The starting design is an 85-residue, largely helical minibinder that lays its fourth helix against the target, a phage tail-like protein from Crossiella. Every structure and outcome here is a computed prediction, untested by experiment.

Target sequence: MPSYRFRVAVEGDVMAFVRVTGLQTGREPIGARRHNVDFTLTRGVCAARGELWNWLGSAWGDRVAERDLAISLTNDPGPELLVTWRVRSAYPTRIAAPSFDTRHDQVAIAELTMCAESMSVEYH

Starting binder: PSKKEREEAKKIYEEIKEKLEEIIKKEDLTNEEALEIAEELIEEDPKLSNEKNKKNPQSPYSKVTYGLQYWLIEAIPEKEEKKNQ

Structure prediction before any mutation:
Amino acid sequence: MPSYRFRVAVEGDVMAFVRVTGLQTGREPIGARRHNVDFTLTRGVCAARGELWNWLGSAWGDRVAERDLAISLTNDPGPELLVTWRVRSAYPTRIAAPSFDTRHDQVAIAELTMCAESMSVEYH
Amino acid sequence: PSKKEREEAKKIYEEIKEKLEEIIKKEDLTNEEALEIAEELIEEDPKLSNEKNKKNPQSPYSKVTYGLQYWLIEAIPEKEEKKNQ
Repeated sequence: MPSYRFRVAVEGDVMAFVRVTGLQTGREPIGARRHNVDFTLTRGVCAARGELWNWLGSAWGDRVAERDLAISLTNDPGPELLVTWRVRSAYPTRIAAPSFDTRHDQVAIAELTMCAESMSVEYH
Repeated sequence: PSKKEREEAKKIYEEIKEKLEEIIKKEDLTNEEALEIAEELIEEDPKLSNEKNKKNPQSPYSKVTYGLQYWLIEAIPEKEEKKNQ
């Protein structure tokens, strides 16, 4: 059974994922040019009709609403936060959600890739 | 990106979406099967498959690829609904 140790919070809504890759302290290029922080969230869940799911669907249109994220590693089994990555001005760039045994009120996400302008780390 | 590029990207989105809708109506596809077909249609389009656009997440053409991926998740047949009851 997967351990959802990464909480991803956007404006009060939360997704949970098993794995996060691409987030690293000091990943921004020296000189701070047109950096892009790219990261991938693997094997997670999102509420099917919440504002977060709606935001994921709106991110490709003319008015892309970039959002700040808080991505937190929790203790096992939770709920304490160990590390939080604060990600600025993110939007999704790739999503894969295979069809499997999900209820109408949740969407299972196999992969969700995002890009962002910057990232910082907070240790708890 | 320019207004013209955004408008062109929207037309590509609508064209591919219409093709996918026709295929989904004719066949009983899973989300994975529909994604595979969508990937083929995307690779056939010269703007969506262009490496410069694919590497630029801010390109309106890359955003079309994302929009199609998202739309397909909600477009999947009713079989998934029965499991929630």

Along binder helix 4, Lys63, Tyr66, Gln69, Tyr70, Ile73 and Glu74 face a surface formed by two stretches of the target, Trp53 to Val64 and Tyr91 to Ala97. At the edges, binder Tyr13 rests on target Trp60, binder Asn31 on target Ser99, and binder Pro57 on target Thr93 and Cys115. Each mutant is made from the best design so far, the parent, and compared with it. Swaps always refer to the binder.

We begin with Tyr66→Leu. The tyrosine lies against target Leu56 and the strand from Pro92 to Ile95, and hydrogen-bonds to the Leu56 backbone. The mutant is predicted to bind far worse and has no reliable bound pose. Leucine is shorter and lacks a hydroxyl, so it probably cannot span this site.

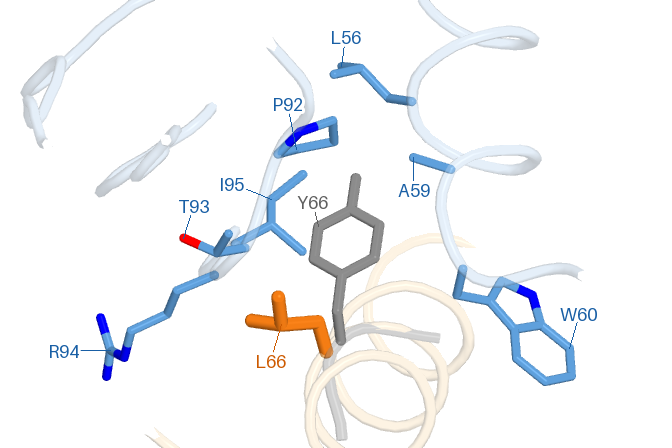
Tyr66→Leu overlaid on the parent's pose near target Leu56 and Pro92 to Ile95, with the old side chain gray, the new one orange and target residues blue. Only one of the repeated predictions is pictured each time, with dashes for its possible hydrogen bonds; the text follows the consensus of the predictions, so the two can differ.

Next is Asn31→Asp + Tyr66→Phe + Tyr70→His. Asn31 touches target Ser99, Tyr66 bonds to target Leu56, and Tyr70 covers target Trp53, Leu56 and Gly57 while hydrogen-bonding to the side chain and backbone of Trp53. This combination ranks far worse. Its placement is uncertain, and the swaps cannot be judged separately.

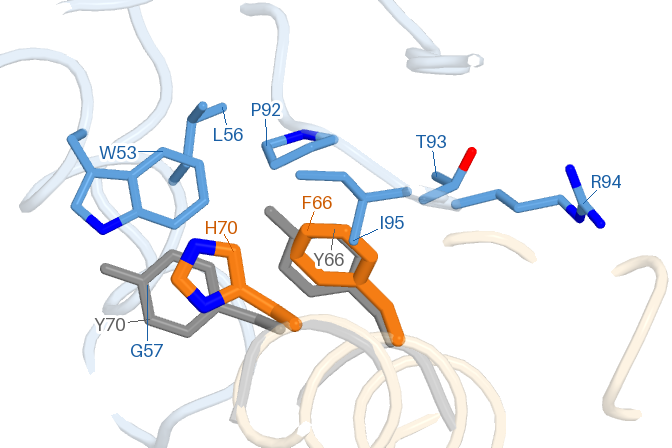
Tyr66→Phe and Tyr70→His overlaid on the parent's pose, with target Trp53, Leu56 and Ile95.

Glu18→Lys + Tyr70→Phe + Ile73→Val changes a helix 1 residue with no lasting target contact, the tyrosine on target Trp53, and an isoleucine among target Trp53, Ile95 and Ala97. The set is computed to be strongly unfavorable. Without a dependable complex, we cannot tell whether the charge reversal, the trimmed side chains or their combination is responsible.

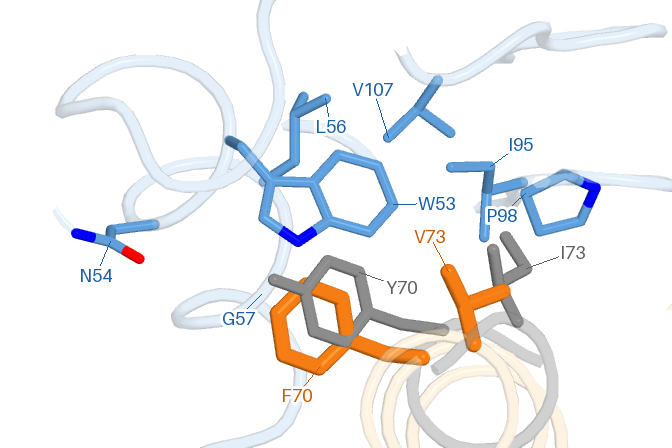
Tyr70→Phe and Ile73→Val beside target Trp53, Leu56 and Ile95.

In Gln69→His + Tyr70→His + Asn84→Ser, the outgoing glutamine hydrogen-bonds to the backbone of target Ile95, the tyrosine bonds to target Trp53, and the asparagine has no regular partner. Predicted binding is much weaker, with no settled pose. The histidines may fail to reproduce the original hydrogen-bond geometry, though neither is tested alone.

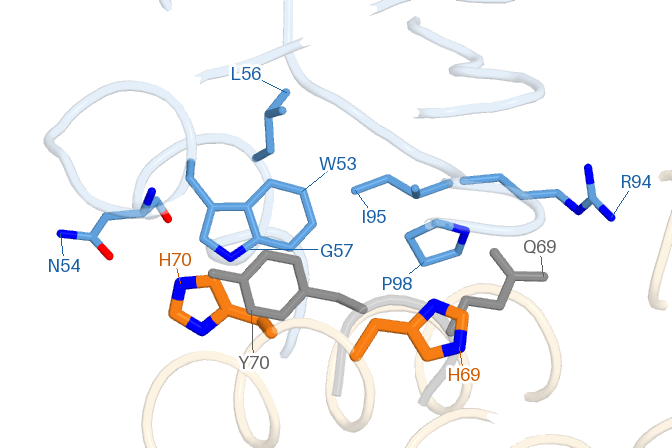
Gln69→His and Tyr70→His with target Trp53, Arg94 and Ile95.

Tyr66→Phe by itself keeps the ring that lies along the target strand and removes only the hydroxyl bonded to target Leu56. It ranks worse, though by less than leucine does, and cannot be placed reliably. The comparison suggests that both ring and hydroxyl contribute.

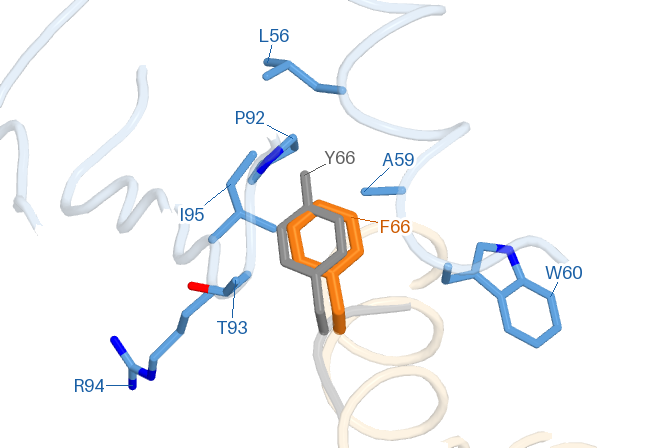
Tyr66→Phe among target Leu56, Trp60 and Pro92 to Ile95.

Tyr70→Thr puts a short, branched side chain in place of the ring covering target Trp53, Leu56 and Gly57. The swap is predicted to be highly deleterious. No trustworthy pose emerges, but threonine is presumably too small to cover the same surface.

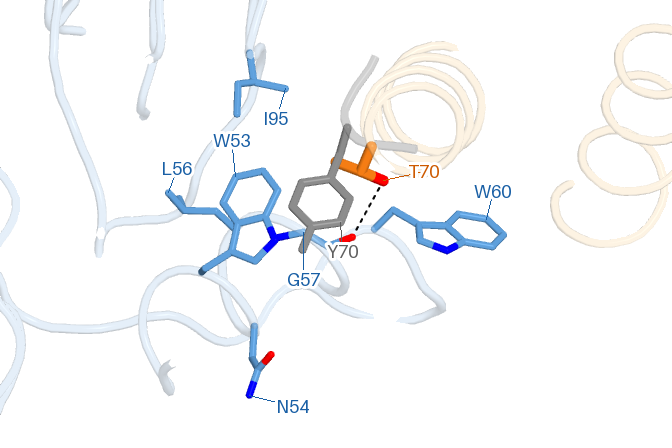
Tyr70→Thr facing target Trp53, Leu56 and Gly57.

Consider Lys10→Tyr + Gln69→Trp + Asn84→Tyr. Lys10 only grazes target Asp62, Gln69 bonds to the target Ile95 backbone, and Asn84 makes no persistent contact. The mutant ranks far below the parent, and its position is unresolved. Tryptophan might crowd the strand where glutamine's slim amide fits, but the other swaps confound that reading.

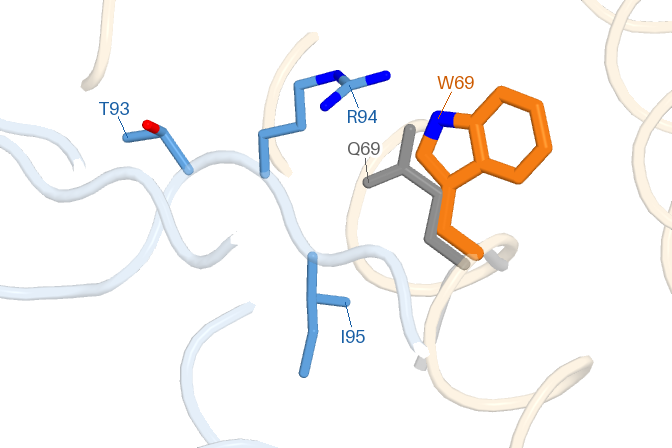
Gln69→Trp superimposed on the parent's pose, next to target Thr93, Arg94 and Ile95.

Tyr70→Asn exchanges the ring on target Trp53 for a small amide. This mutant is predicted to bind much more weakly, again without a clear pose. Asparagine and threonine can both form hydrogen bonds, so that ability alone seems insufficient here.

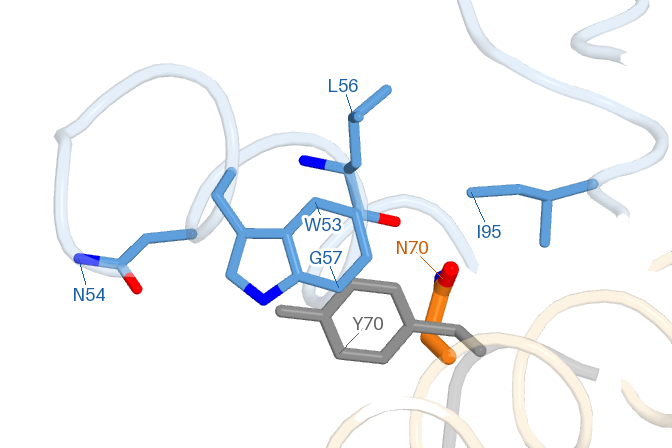
Tyr70→Asn superimposed on the parent's pose, with target Trp53, Leu56 and Gly57.

Tyr66→Phe + Glu81→Lys + Asn84→Lys removes the hydroxyl bonded to target Leu56 and places two lysines near the end of helix 4, where the old residues have no lasting target contact. The result is computed to be very unfavorable, and the pose is unreliable. The drop is larger than for Tyr66→Phe alone, so the lysines may add a cost of their own.

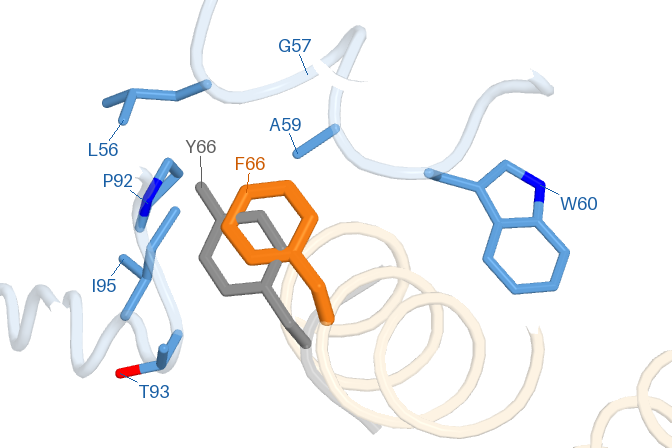
Tyr66→Phe near target Leu56, Trp60, Pro92 and Ile95.

Ile24→Leu + Gln58→Arg + Tyr70→His alters a helix 1 residue outside the interface, a loop glutamine that brushes target Tyr91, and the tyrosine over target Trp53. It ranks far worse and yields no credible complex. Every mutant containing His70 has fared badly, which casts suspicion on that smaller, polar ring without isolating it.

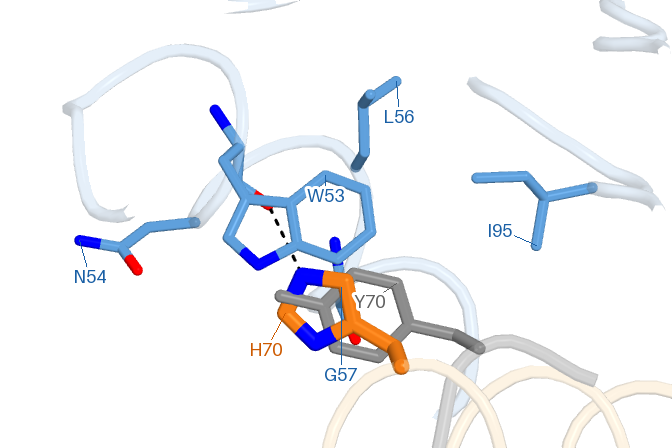
Tyr70→His alongside target Trp53, Leu56, Gly57 and Ile95.

Now take Lys63→Thr + Ile73→Thr + Glu74→Gln. Lys63 lies against target Trp60, Val64 and Tyr91, Ile73 sits among target Trp53, Ile95 and Ala97, and Glu74 hydrogen-bonds to target Trp53. The mutant is predicted to bind far worse, with no well-defined placement. Two short, polar threonines may leave these hydrophobic surfaces poorly covered, although the share of each swap is unknown.

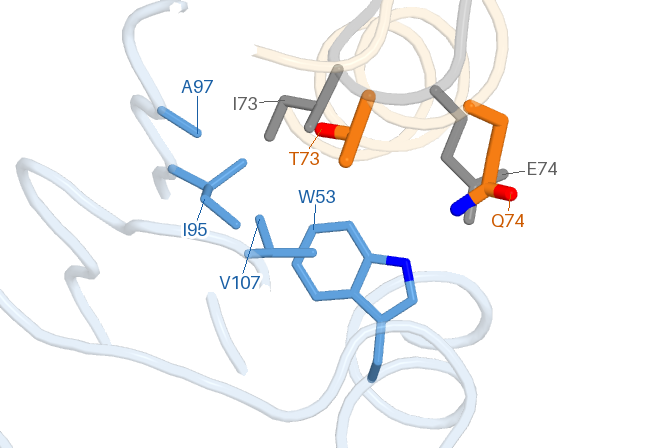
Ile73→Thr and Glu74→Gln overlaid on the parent's pose, with target Trp53, Ile95, Ala97 and Val107.

Leu35→His + Gln58→Lys + Lys63→Arg replaces a helix 2 leucine with no regular target partner, the glutamine skimming target Tyr91, and the lysine on target Trp60, Val64 and Tyr91. This mutant ranks better and becomes the parent, carrying all three swaps forward. Binder Lys58 forms a salt bridge with target Glu66 and lies against target Tyr91. Binder Arg63 still touches target Trp60 and Val64, and adds hydrogen bonds to the backbones of target Ala59 and Pro92, as its guanidinium group can donate in several directions. His35 makes no persistent contact, so the two basic residues are the likelier source of the gain.

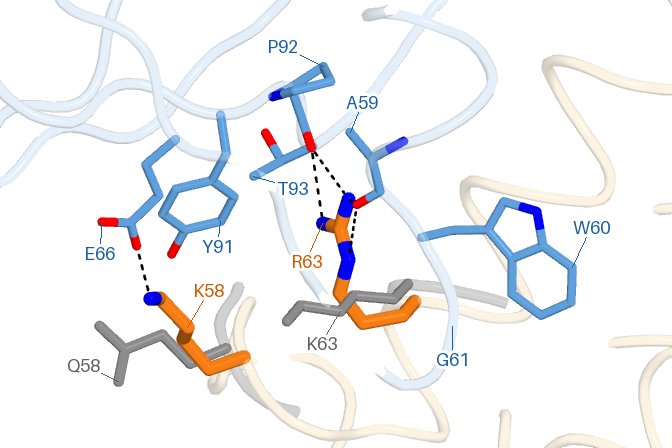
Lys63→Arg and Gln58→Lys with target Ala59, Trp60, Glu66, Tyr91 and Pro92.

Asp45→Ile puts a hydrophobic side chain at a loop position with no lasting target contact. It is predicted to be strongly deleterious. The isoleucine also stays off the target. Elsewhere, binder Tyr70 loses its bond to the target Trp53 backbone and binder Glu74 leaves target Phe100, while binder Glu43 gains a salt bridge with target Arg94. Direct contacts do not explain the result, but a change in the loop's shape might shift how the binder sits.

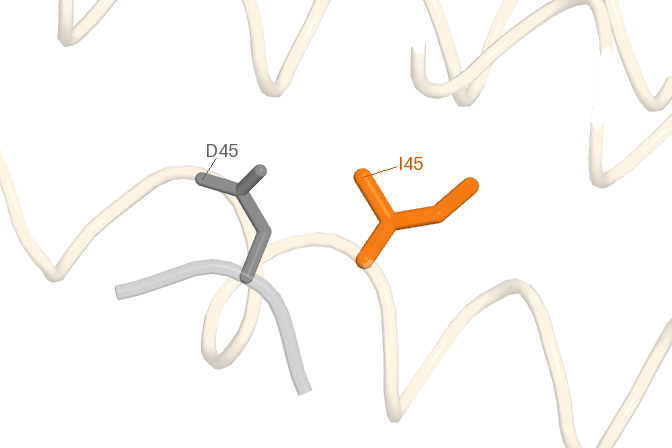
Asp45→Ile, with the parent overlaid on the mutant's pose and no target residue near enough to be drawn.

Glu78→Lys reverses a charge on helix 4. The glutamate touches target Ser99, shares a backbone hydrogen bond with target Phe100, and lies near target Asp101, which is also negative. The mutant is predicted to bind far more tightly and is the new parent. Lys78 forms a salt bridge with target Asp101, and binder Glu32 picks up a hydrogen bond to target Ser99. Since this is a lone swap, it earns the credit, most likely for replacing repulsion with attraction.

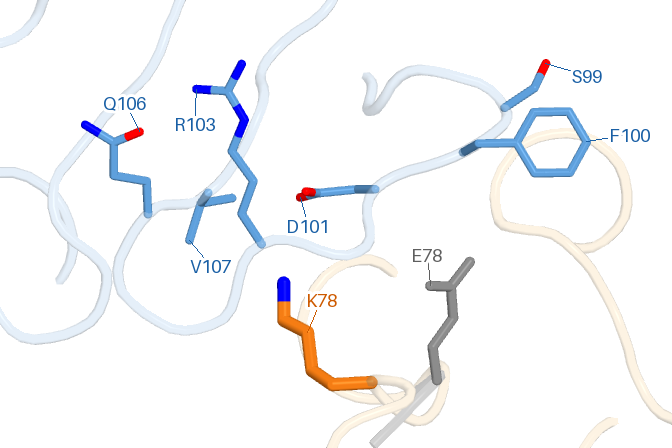
Glu78→Lys beside target Ser99, Phe100 and Asp101.

Then comes Tyr70→Phe + Ile73→Val + Pro77→Ala. Tyr70 hydrogen-bonds to target Trp53, Ile73 touches target Trp53 and Ile95 to Ala97, and Pro77 has no regular partner. The set is computed to be favorable, and all three swaps join the parent. Phe70 gives up the hydrogen bonds but covers target Trp53, Leu56, Gly57 and now Ile95. Val73 stays on target Ile95 to Ala97, and Ala77 meets target Val107. Binder Asn31 and His35 bond to the backbones of target Pro98 and Ala97, respectively, although the salt bridge from binder Lys78 is lost.

Recall that the same swaps at 70 and 73 rank far worse alongside Glu18→Lys in the starting design. Removing a proline may let helix 4 settle more closely on the target, but the parent differs too, so no single change can be credited.

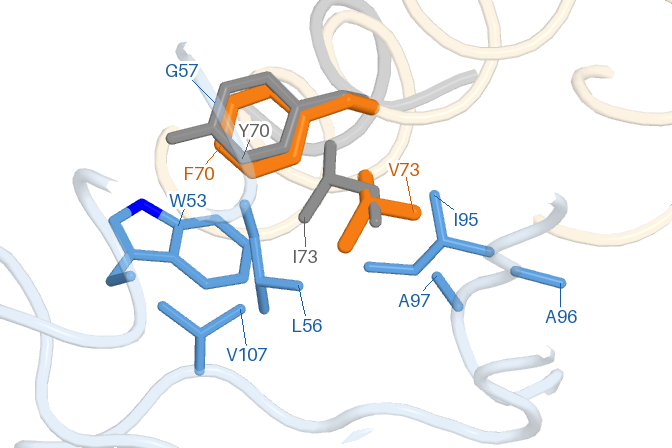
Tyr70→Phe and Ile73→Val against target Trp53, Leu56, Ile95 to Ala97 and Val107.

Lys58→Asn + Tyr66→Phe + Phe70→Leu changes the lysine paired with target Glu66, the tyrosine bonded to target Leu56, and the ring over target Trp53. Predicted binding is much worse. Asn58 hydrogen-bonds to target Tyr91 but makes no salt bridge, Phe66 keeps its packing without the backbone bond, and Leu70 no longer reaches target Leu56. Binder Val64, Ile76 and Ala77 also lose contacts. Several losses probably add up.

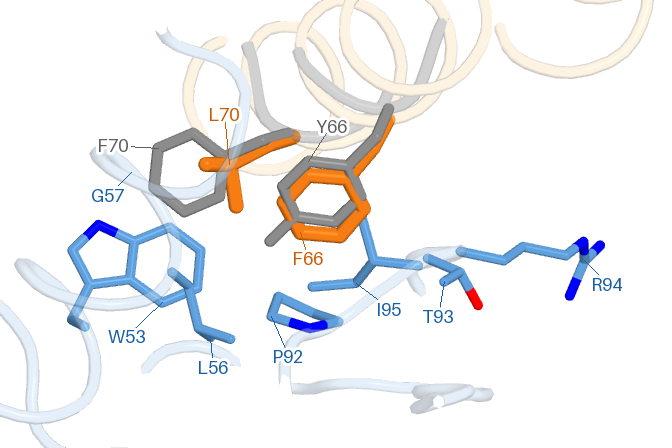
Tyr66→Phe and Phe70→Leu with target Trp53, Leu56 and Pro92 to Ile95.

Lys58→Arg substitutes another basic residue for the lysine that pairs with target Glu66 and leans on target Tyr91. The swap is predicted to be neutral, and the parent keeps its lysine. Arginine makes the same contacts, which suggests that either long, positive side chain serves here.

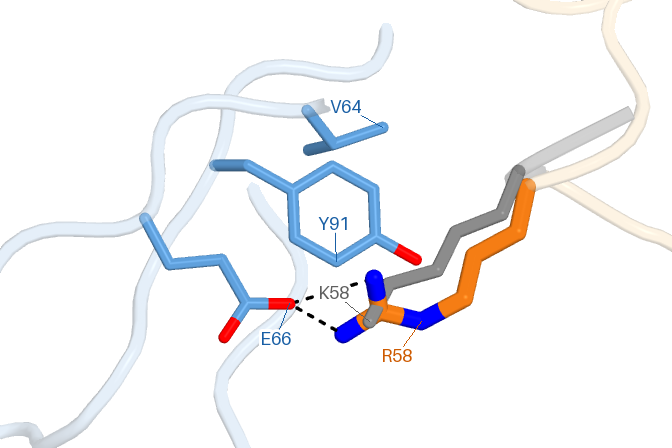
Lys58→Arg near target Val64, Glu66 and Tyr91.

In Arg63→Lys + Phe70→Leu + Asn84→Lys, the outgoing arginine bonds to target Ala59 and Pro92, the phenylalanine covers the target Trp53 patch, and the asparagine, in this parent, hydrogen-bonds to target His104. The mutant ranks far worse. Lys63 bonds instead to the target Gly61 backbone, and Lys84 to that of target Thr102. Leu70 touches the same residues as the ring, yet binder Val64, Ile76 and Ala77 again lose their contacts. Both Leu70 mutants share these losses, hinting that the aromatic ring helps seat the whole helix.

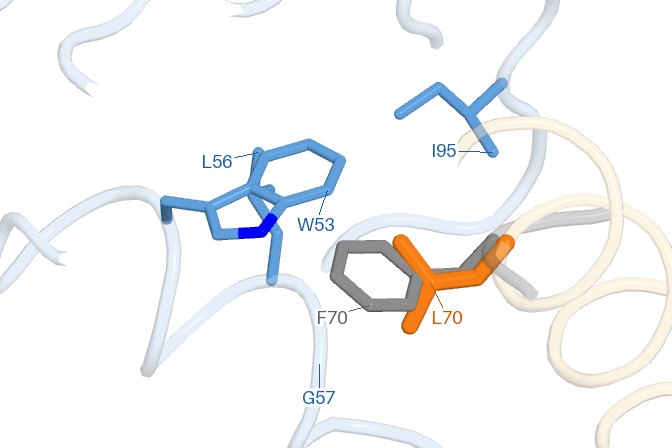
Phe70→Leu facing target Trp53, Leu56, Gly57 and Ile95.

Arg63→Lys on its own keeps the charge while replacing the guanidinium group that bridges the backbones of target Ala59 and Pro92. It is predicted to bind more weakly. Lysine still lies on target Trp60 and Val64 but makes neither hydrogen bond, so hydrogen-bond geometry appears to matter here beyond charge. The drop is smaller than for the preceding triple, implying a further cost there from Leu70, Lys84 or both.

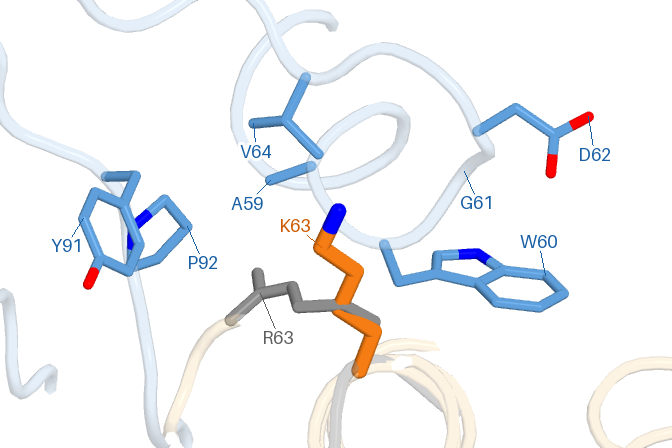
Arg63→Lys among target Ala59, Trp60, Val64 and Pro92.

The best design overall is the starting binder with Leu35→His + Gln58→Lys + Lys63→Arg + Tyr70→Phe + Ile73→Val + Pro77→Ala + Glu78→Lys. It ranks far better than the start, and its interface is predicted with confidence.

Final binder: PSKKEREEAKKIYEEIKEKLEEIIKKEDLTNEEAHEIAEELIEEDPKLSNEKNKKNPKSPYSRVTYGLQFWLVEAIAKKEEKKNQ

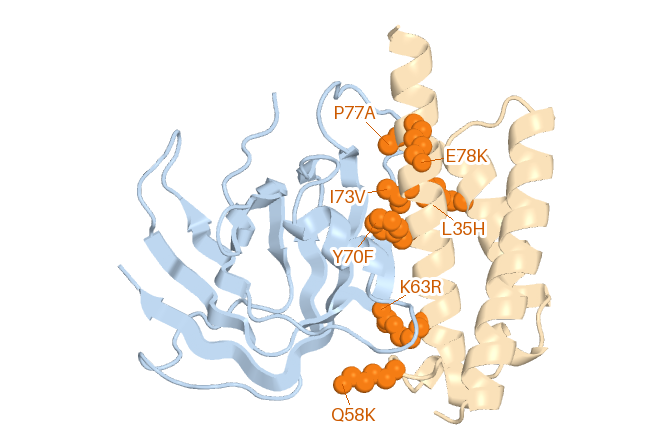
The final complex, with the target pale blue, the binder pale orange and the side chains that differ from the start as orange spheres.

For this target, the predictions favor a helix anchored by binder positions 63, 66 and 70. Position 63 prefers arginine, which lies on target Trp60 and bonds to the backbones of target Ala59 and Pro92. Position 66 prefers tyrosine, with its ring on the target's Pro92 to Ile95 strand and its hydroxyl on the target Leu56 backbone. Position 70 calls for a large aromatic ring, phenylalanine or tyrosine, over target Trp53, Leu56 and Gly57. In support, the best design has Gln69 bonded to the target Ile95 backbone, Glu74 bonded to target Trp53, and small hydrophobic residues at 73 and 77, though none of these is tested alone.

Around that core, the predictions favor positive charge facing the target's acidic residues: lysine or arginine at binder position 58 for target Glu66, and lysine rather than glutamate at 78, near target Asp101. They disfavor lysine in place of arginine at 63, loss of the hydroxyl at 66, small polar residues at 70 and, less certainly, histidine or leucine there. They also disfavor isoleucine in place of binder Asp45, even though that loop position makes no lasting contact with the target.